A protein surface that mixes greasy side chains, charges and strand backbone poses a chemical problem: a binder must cover the nonpolar parts while replacing the water it strips from the polar ones. Such a site on metacaspase-9-like from cotton (Gossypium hirsutum) was the target for a nanobody.

Target sequence: MATECKKRAVLVGCNYPNTINELSGCVNDVKAMREMIVSRFGFDSENVELLTDEPESTYKPTRANIMAELKKMVVAAKEGDVLLFHFSGHGIVHRIDPHQPPNEGEAIVPCDLNPIFDVDLGQLIQQLPSGSSFTMISDSCHSGGLIDKSKEQIGPHSTLKGYSTTC

Starting nanobody: EVQLVESGGGLVQPGGSLRLSCTTSTSDLVFFRFGWYRQAPGKQRELVASINVRKNTYYADSMKGRFTISRDNARNTVFLEMNNLTTEDTAVYYCNARRTIRGEDPPDYWGQGTQVTVSS

Computed backbone of the complex, before any changes:
């Protein structure tokens, strides 16, 4: 029996143009990711959302817009679906209790500088059906081809919060 | 480089209150955790309070219930509200900031300090 697994993605690139936090390459990275997953990994382009903070973009990657797209993807998910979230932009690390060994959380920073914390994402993915896969890639990009590749990747045998599947 | 400027120190009687302010030279406070430290003559600098990017706060045990740290990211300012002051609170108070961007190893930034003197 053939499965009807869907592959869905939300791809977000933030360069923070015309600010002191400006990056280069983050928008291009997510465009390259889109091309790759559609051409090589069986994603239908209609199931891939791309948000960038380019000046000409009409749908900017604010916290609200990113969370709305992630919610839509999670609500649509069915058993066996493969979900991808790629954020390219600034990440932050925060310490919760300085008395303890690192009790640290992380966040990504949308173009409006309203962070999305790891706990916010965890709450969202708790709604995923059993047997679906959620992979998150978070990186930051620099100009000129020198890449700071501090990437978080949640692969096929891991999820942000412990889901795994086959498709 | 980030510059920090403290203000609001001064002379106050025991039992009194002061509000310290720390104004930053940058507008991207979302990337920073902040702290207030103090140093009395002949003592080591000690943490008074800290506040992270999510606005979680921490206080040294002797300051709990008397001091409140807060941040106003829109006004590029961090505050320390000090109540029920005693002579033991006499010190130079320093604002501290550190960027929390993942993948960086940034320095701590320090202000020049503001003197608080609690005396009858």
């Amino acid at each position: 029996m053939a499965t009807e697994c869907k592959k869905r993605a939300v791809l977000v690139g933030c360069n923070y143009p015309n600010t002191i936090n400006e990056l280069s390459g983050c928008v291009n990275d997510v465009k390259a990711m889109r091309e790759m997953i559609v051409s090589r990994f069986g994603f239908d382009s209609e199931n891939v959302e791309l948000l960038t903070d380019e000046p000409e973009s009409t749908y900017k990657p604010t916290r609200a817009n990113i969370m709305a797209e992630l919610k839509k993807m999670v609500v649509a998910a069915k058993e066996g679906d493969v979900l991808l979230f790629h954020f390219s932009g600034h990440g932050i690390v925060h310490r919760i209790d300085p008395h303890q060994p690192p009790n640290e959380g992380e966040a990504i920073v949308p173009c409006d500088l309203n962070p999305i914390f790891d706990v916010d994402l965890g709450q969202l993915i708790q709604q995923l059906p059993s047997g679906s896969s959620f992979t998150m890639i978070s990186d930051s990009c620099h100009s000129g081809g020198l890449i700071d590749k501090s990437k978080e990747q949640i692969g096929p045998h891991s999820t942000l919060k412990g889901y795994s599947t086959t498709c | 480089e980030v510059q920090l400027v403290e203000s609001g120190g001064g002379l106050v009687q025991p039992g009194g209150s002061l509000r310290l302010s720390c104004t930053t030279s940058t507008s991207d406070l979302v990337f920073f955790r902040f702290g207030w430290y103090r140093q009395a003559p002949g003592k080591q600098r000690e943490l008074v309070a800290s506040i992270n990017v999510r606005k979680n706060t921490y206080y040294a045990d002797s300051m709990k219930g008397r001091f409140t740290i807060s941040r106003d990211n829109a006004r590029n300012t961090v505050f320390l509200e000090m109540n029920n002051l005693t002579t033991e609170d006499t010190a130079v108070y320093y604002c501290n900031a550190r960027r929390t961007i993942r993948g960086e190893d940034p320095p701590d930034y320090w202000g020049q300090g503001t003197q608080v003197t609690v005396s009858s």

All structures and effects came from computation, not experiment. Numbering runs sequentially along each chain rather than following an antibody scheme. Every swap was made in the binder, on the best design so far, called the parent sequence.

## Variant 1

The predicted consequence of D28Y/Y58F/R102V/G103Q was greatly weakened binding. No reliable pose emerged. In the parent, CDR1 residue D28 hydrogen-bonded to target N21, CDR2 residue Y58 rested on target P98 and H99, and CDR3 residue R102 formed a salt bridge with target E106. Valine cannot supply that charge, one possible cause among several.

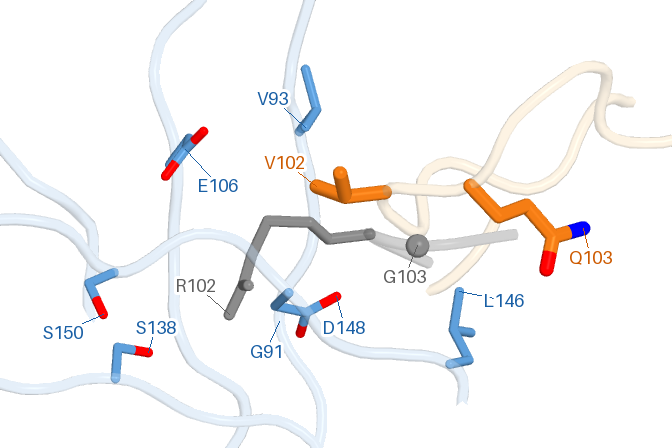
R102V/G103Q near target G91, V93 and E106, with old side chains gray, new ones orange and target residues blue. These views use one predicted model apiece and draw its polar contacts as dashes; the text goes by what most predictions agree on, which may be fewer bonds.

## Variant 2

I101P/R102N, in CDR3, sharply weakened predicted binding. The complex could not be modelled with confidence. I101 had only grazed the target, but binder residues 100 and 102 made backbone hydrogen bonds to target V93 and G91. Proline may have distorted this stretch, while asparagine removed the positive charge.

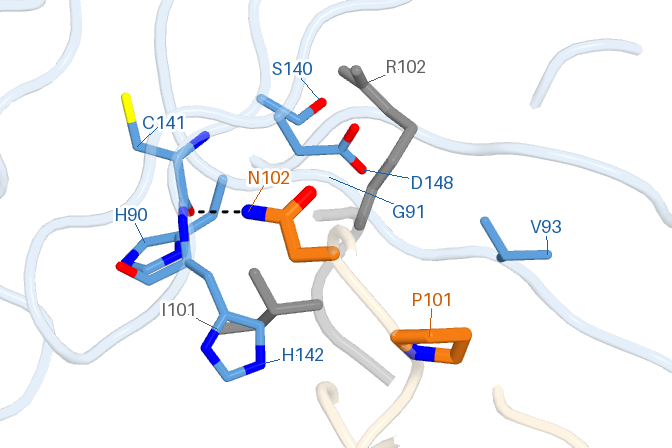
I101P/R102N near target H90, G91 and V93.

## Variant 3

With F31N/Y58D, the expected result was a large loss of binding. The pose became uncertain. F31 in CDR1 had nestled among target N21, H90, I92, V109 and L113, a largely nonpolar patch that small, polar asparagine would probably cover poorly. Position 58 lost its ring too.

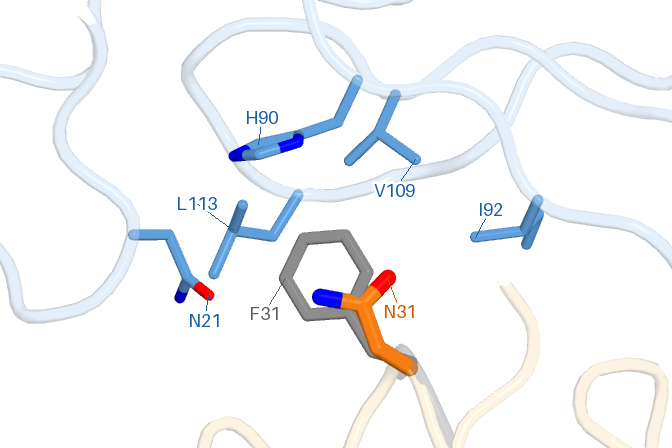
F31N, laid onto the parent's pose, with target H90, I92, V109 and L113.

## Variant 4

For D28W/Y58D/T100G/G103N, the computed consequence was much weaker binding. No dependable placement was found. Tryptophan replaced the small polar partner of target N21, and glycine may have loosened the backbone paired with target V93, but the four effects could not be separated.

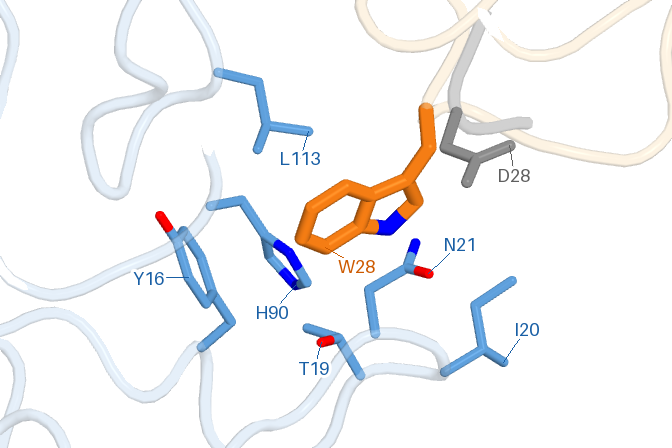
D28W beside target I20, N21 and L113.

## Variant 5

F31Y/G103A greatly weakened modelled binding. Though small, the changes left no credible pose. Tyrosine's hydroxyl might have been costly to bury near target I92 and V109. Alternatively, CDR3 may have needed the flexibility of G103, which only brushed target D148 and S150. The parent was still the starting design.

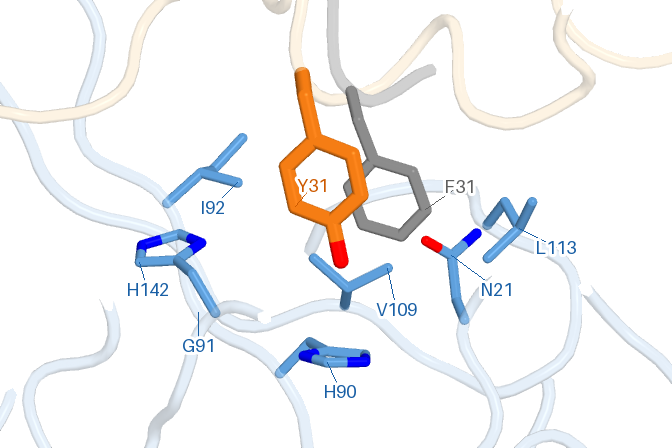
F31Y among target N21, H90, I92 and V109.

## Variant 6

When the binder took on T100I/R102K, predicted binding improved. I100 kept the backbone bond to target V93 and added packing against target I92, as might be expected when a methyl-rich side chain replaces threonine's polar one. K102 preserved the backbone bond to target G91 and the salt bridge to E106, and also paired with target E152. Either swap could have helped, and both entered the parent sequence.

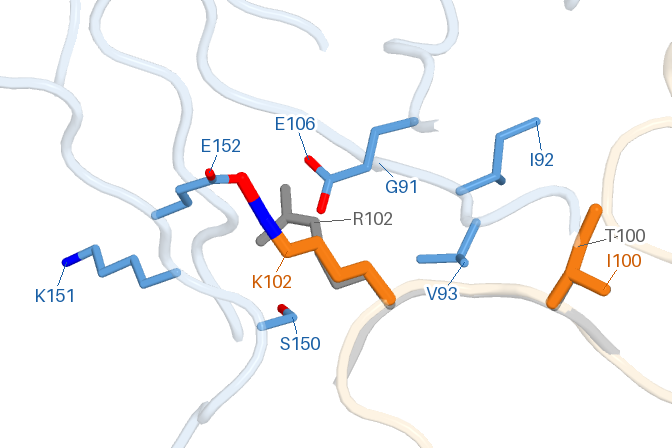
T100I/R102K with target I92, V93, E106 and E152.

## Variant 7

The predicted consequence of S50F/I101L was roughly preserved binding. In CDR2, F50 lay against target R95 and P98, where serine had made little contact. L101 settled onto target H90, which isoleucine had only skimmed. These added contacts brought no clear gain, and the parent stayed.

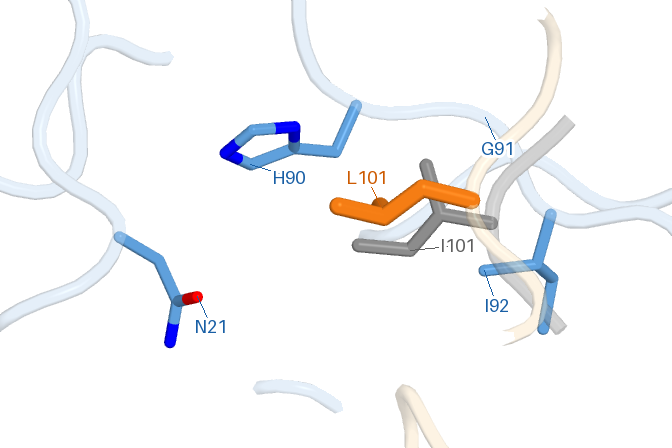
I101L near target N21, H90, G91 and I92.

## Variant 8

K102L/G103R weakened computed binding. Leucine retained the backbone bond to target G91 and packed along the strand, but lost the salt bridges to target E106 and E152. R103 gained contact with target S150. Packing apparently did not replace charge pairing, although losing glycine may also have mattered.

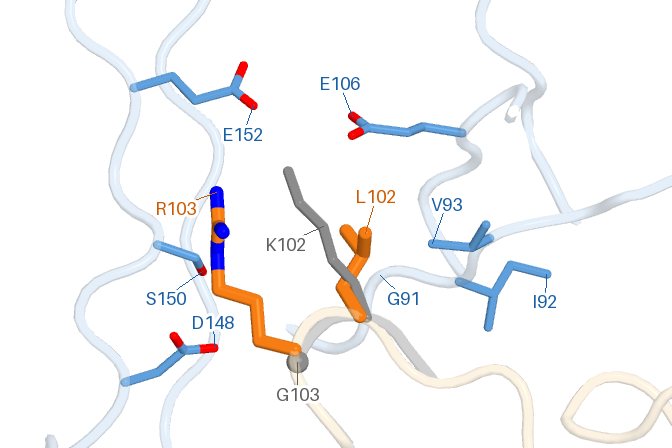
K102L/G103R with target E106, S150 and E152.

## Variant 9

With R99L/K102Y, the expected result was a loss of binding. In CDR3, R99 had lightly touched target N21, while leucine found no lasting partner. Y102 kept the backbone bond and reached target L146, but again the salt bridges vanished, strengthening the case for a positive charge here.

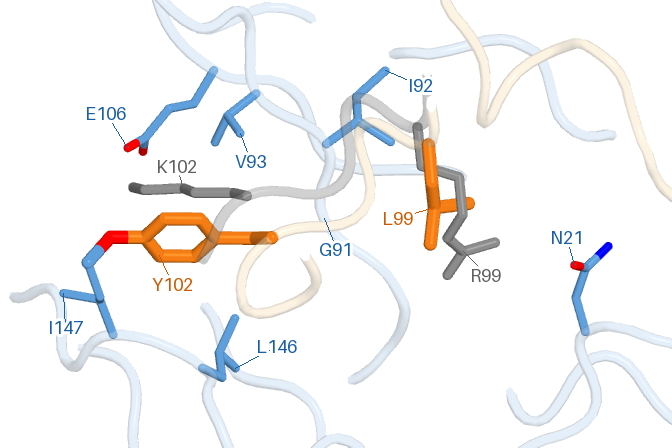
R99L/K102Y with target N21, E106 and L146.

## Variant 10

The modelled consequence of D28E/N56E was strengthened binding. E28, like aspartate, hydrogen-bonded to target N21 and touched L113. E56 in CDR2, like asparagine, lay against target I96. The unchanged contacts did not explain the gain. Both swaps were carried forward.

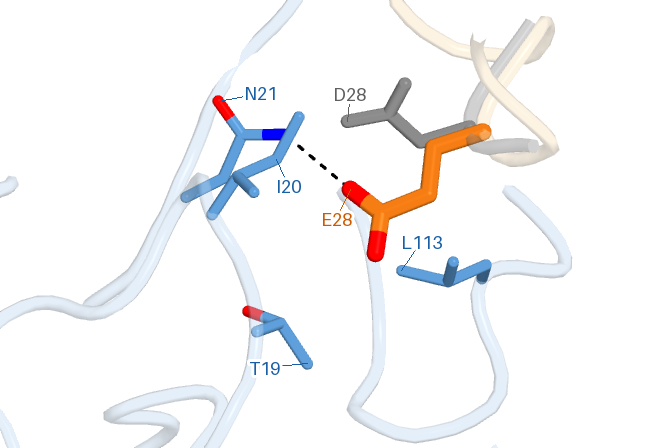
D28E beside target I20, N21 and L113.

## Variant 11

E28P/V30D/E56Y/I101T severely weakened predicted binding. No trustworthy pose remained. Proline lacks a side-chain group to bond with target N21, and aspartate put a charge where V30 in CDR1 had rested on nonpolar target P115. Both were plausible liabilities, though neither was tested alone.

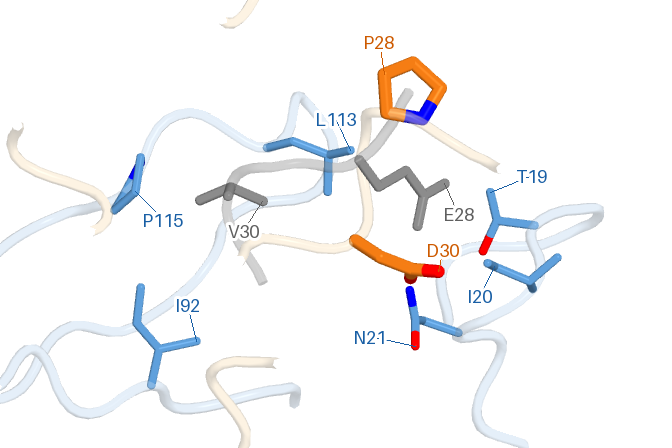
E28P/V30D, laid onto the parent's pose, with target N21, L113 and P115.

## Variant 12

When the binder took on V53I/K55G/Y58I/P107I, computed binding improved. In CDR2, I53 kept valine's contact with target F117 but left I92 and H94, while position 58 shifted from target D97 to I96, a natural partner for isoleucine. Positions 55 and 107, in CDR2 and CDR3, had no steady contact before or after.

Elsewhere, binder E28 gained a hydrogen bond to the backbone of target I20, binder V30 reached target V109, and binder R33 met target I96. These scattered gains suggested a slight reseating of the nanobody. All four swaps joined the parent sequence.

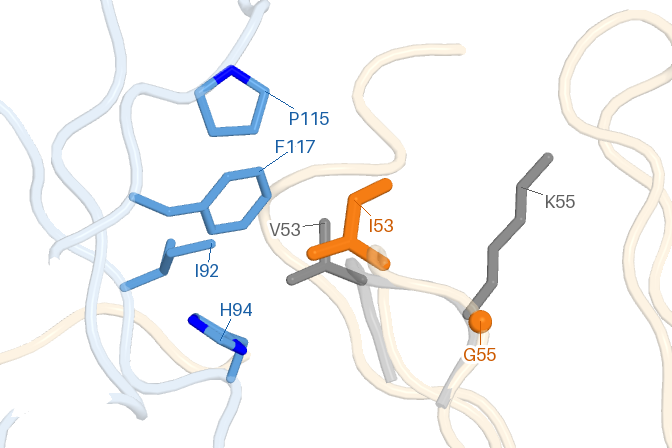
V53I/K55G with target I92, H94, P115 and F117.

## Variant 13

The predicted consequence of E56R/I101H was greatly weakened binding. H101 kept isoleucine's packing on target H90 and added a hydrogen bond to it, and binder I53 regained target H94. However, R56 lost glutamate's faint contacts, and binder E28 lost its bond to target I20. These modest shifts did not readily explain so large a drop.

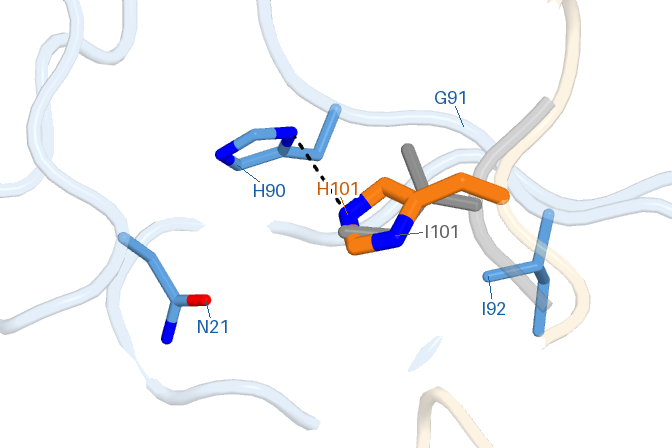
I101H with target N21, H90, G91 and I92.

## Variant 14

F31Y/R99Y/I100Y/I101L strongly weakened modelled binding. Y31 lost target L113, and Y100 kept its backbone bond but no longer packed on target I92 and H94. Y99 and L101 preserved the parent's contacts with target N21 and H90, respectively. Binder I53 and E56 gained packing, but V30, R33 and N52 lost contacts. The larger side chains may have disturbed the fit around target I92.

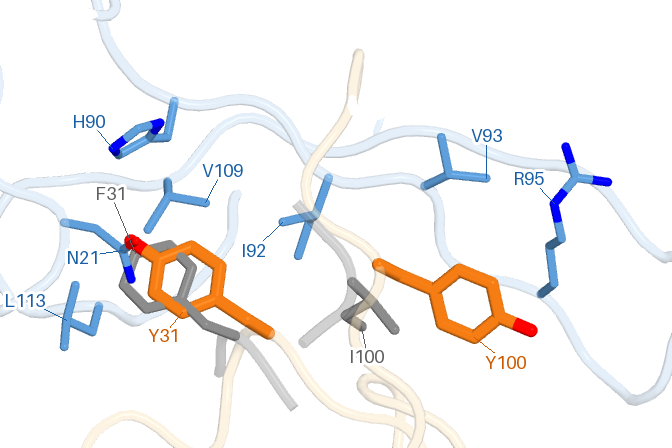
F31Y/I100Y with target I92, V93, V109 and L113.

## Variant 15

With V30F/F31L/I51Y/K102E, the expected result was a large loss of binding. The binder could not be placed reliably. Glutamate at 102 would face target E106 with a like charge, inviting repulsion. The CDR1 swaps also reshaped the pair covering target V109, and tyrosine added bulk at CDR2 position 51, which had only grazed target I96.

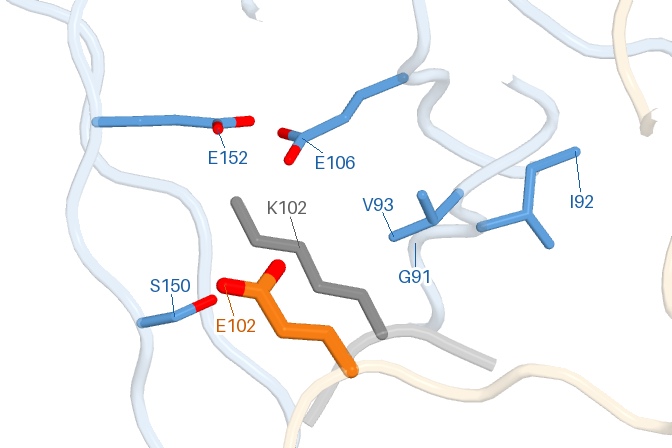
K102E, laid onto the parent's pose, with target V93, E106 and E152.

## What the predictions favored

Variant 12 was the best design overall, with a confidently modelled interface and far better predicted binding than the start. It carried D28E/V53I/K55G/N56E/Y58I/T100I/R102K/P107I.

Final nanobody: EVQLVESGGGLVQPGGSLRLSCTTSTSELVFFRFGWYRQAPGKQRELVASINIRGETIYADSMKGRFTISRDNARNTVFLEMNNLTTEDTAVYYCNARRIIKGEDPIDYWGQGTQVTVSS

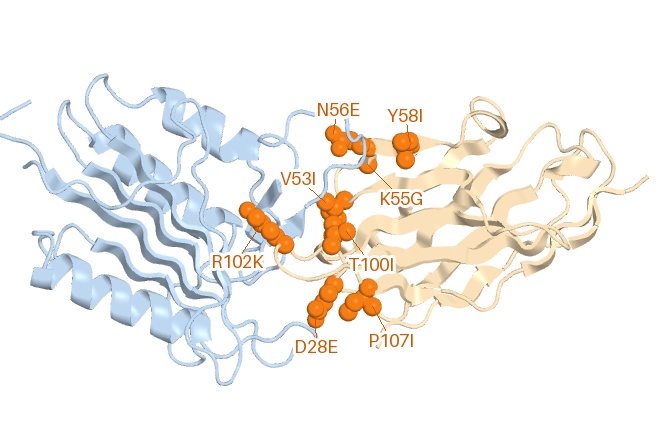
The final complex, with the target pale blue, the binder pale orange and the changed side chains as orange spheres.

Because swaps always came in groups, each positional preference was an inference. In CDR3, the predictions favored backbone pairing with target G91 and V93, supported by isoleucine at 100 against target I92 and H94, an aliphatic residue at 101 on target H90, and a long positive side chain at 102 facing target E106.

In CDR1, they favored phenylalanine at 31 on the patch around target I92, V109 and L113, compact valine at 30 by target P115, and an acidic residue at 28, which shared target N21 with binder R99. In CDR2, isoleucines at 53 and 58 suited target F117 and I96, while binder R54 packed on target H94 and F117. Binder R33 and N52 supplied further hydrogen bonds to the target backbone.

The changes to avoid were those seen only in poorer variants: a neutral or acidic residue at 102, aromatics or proline at 28, glycine or tyrosine at 100, proline or polar residues at 101, and the tested replacements of V30, F31 and G103.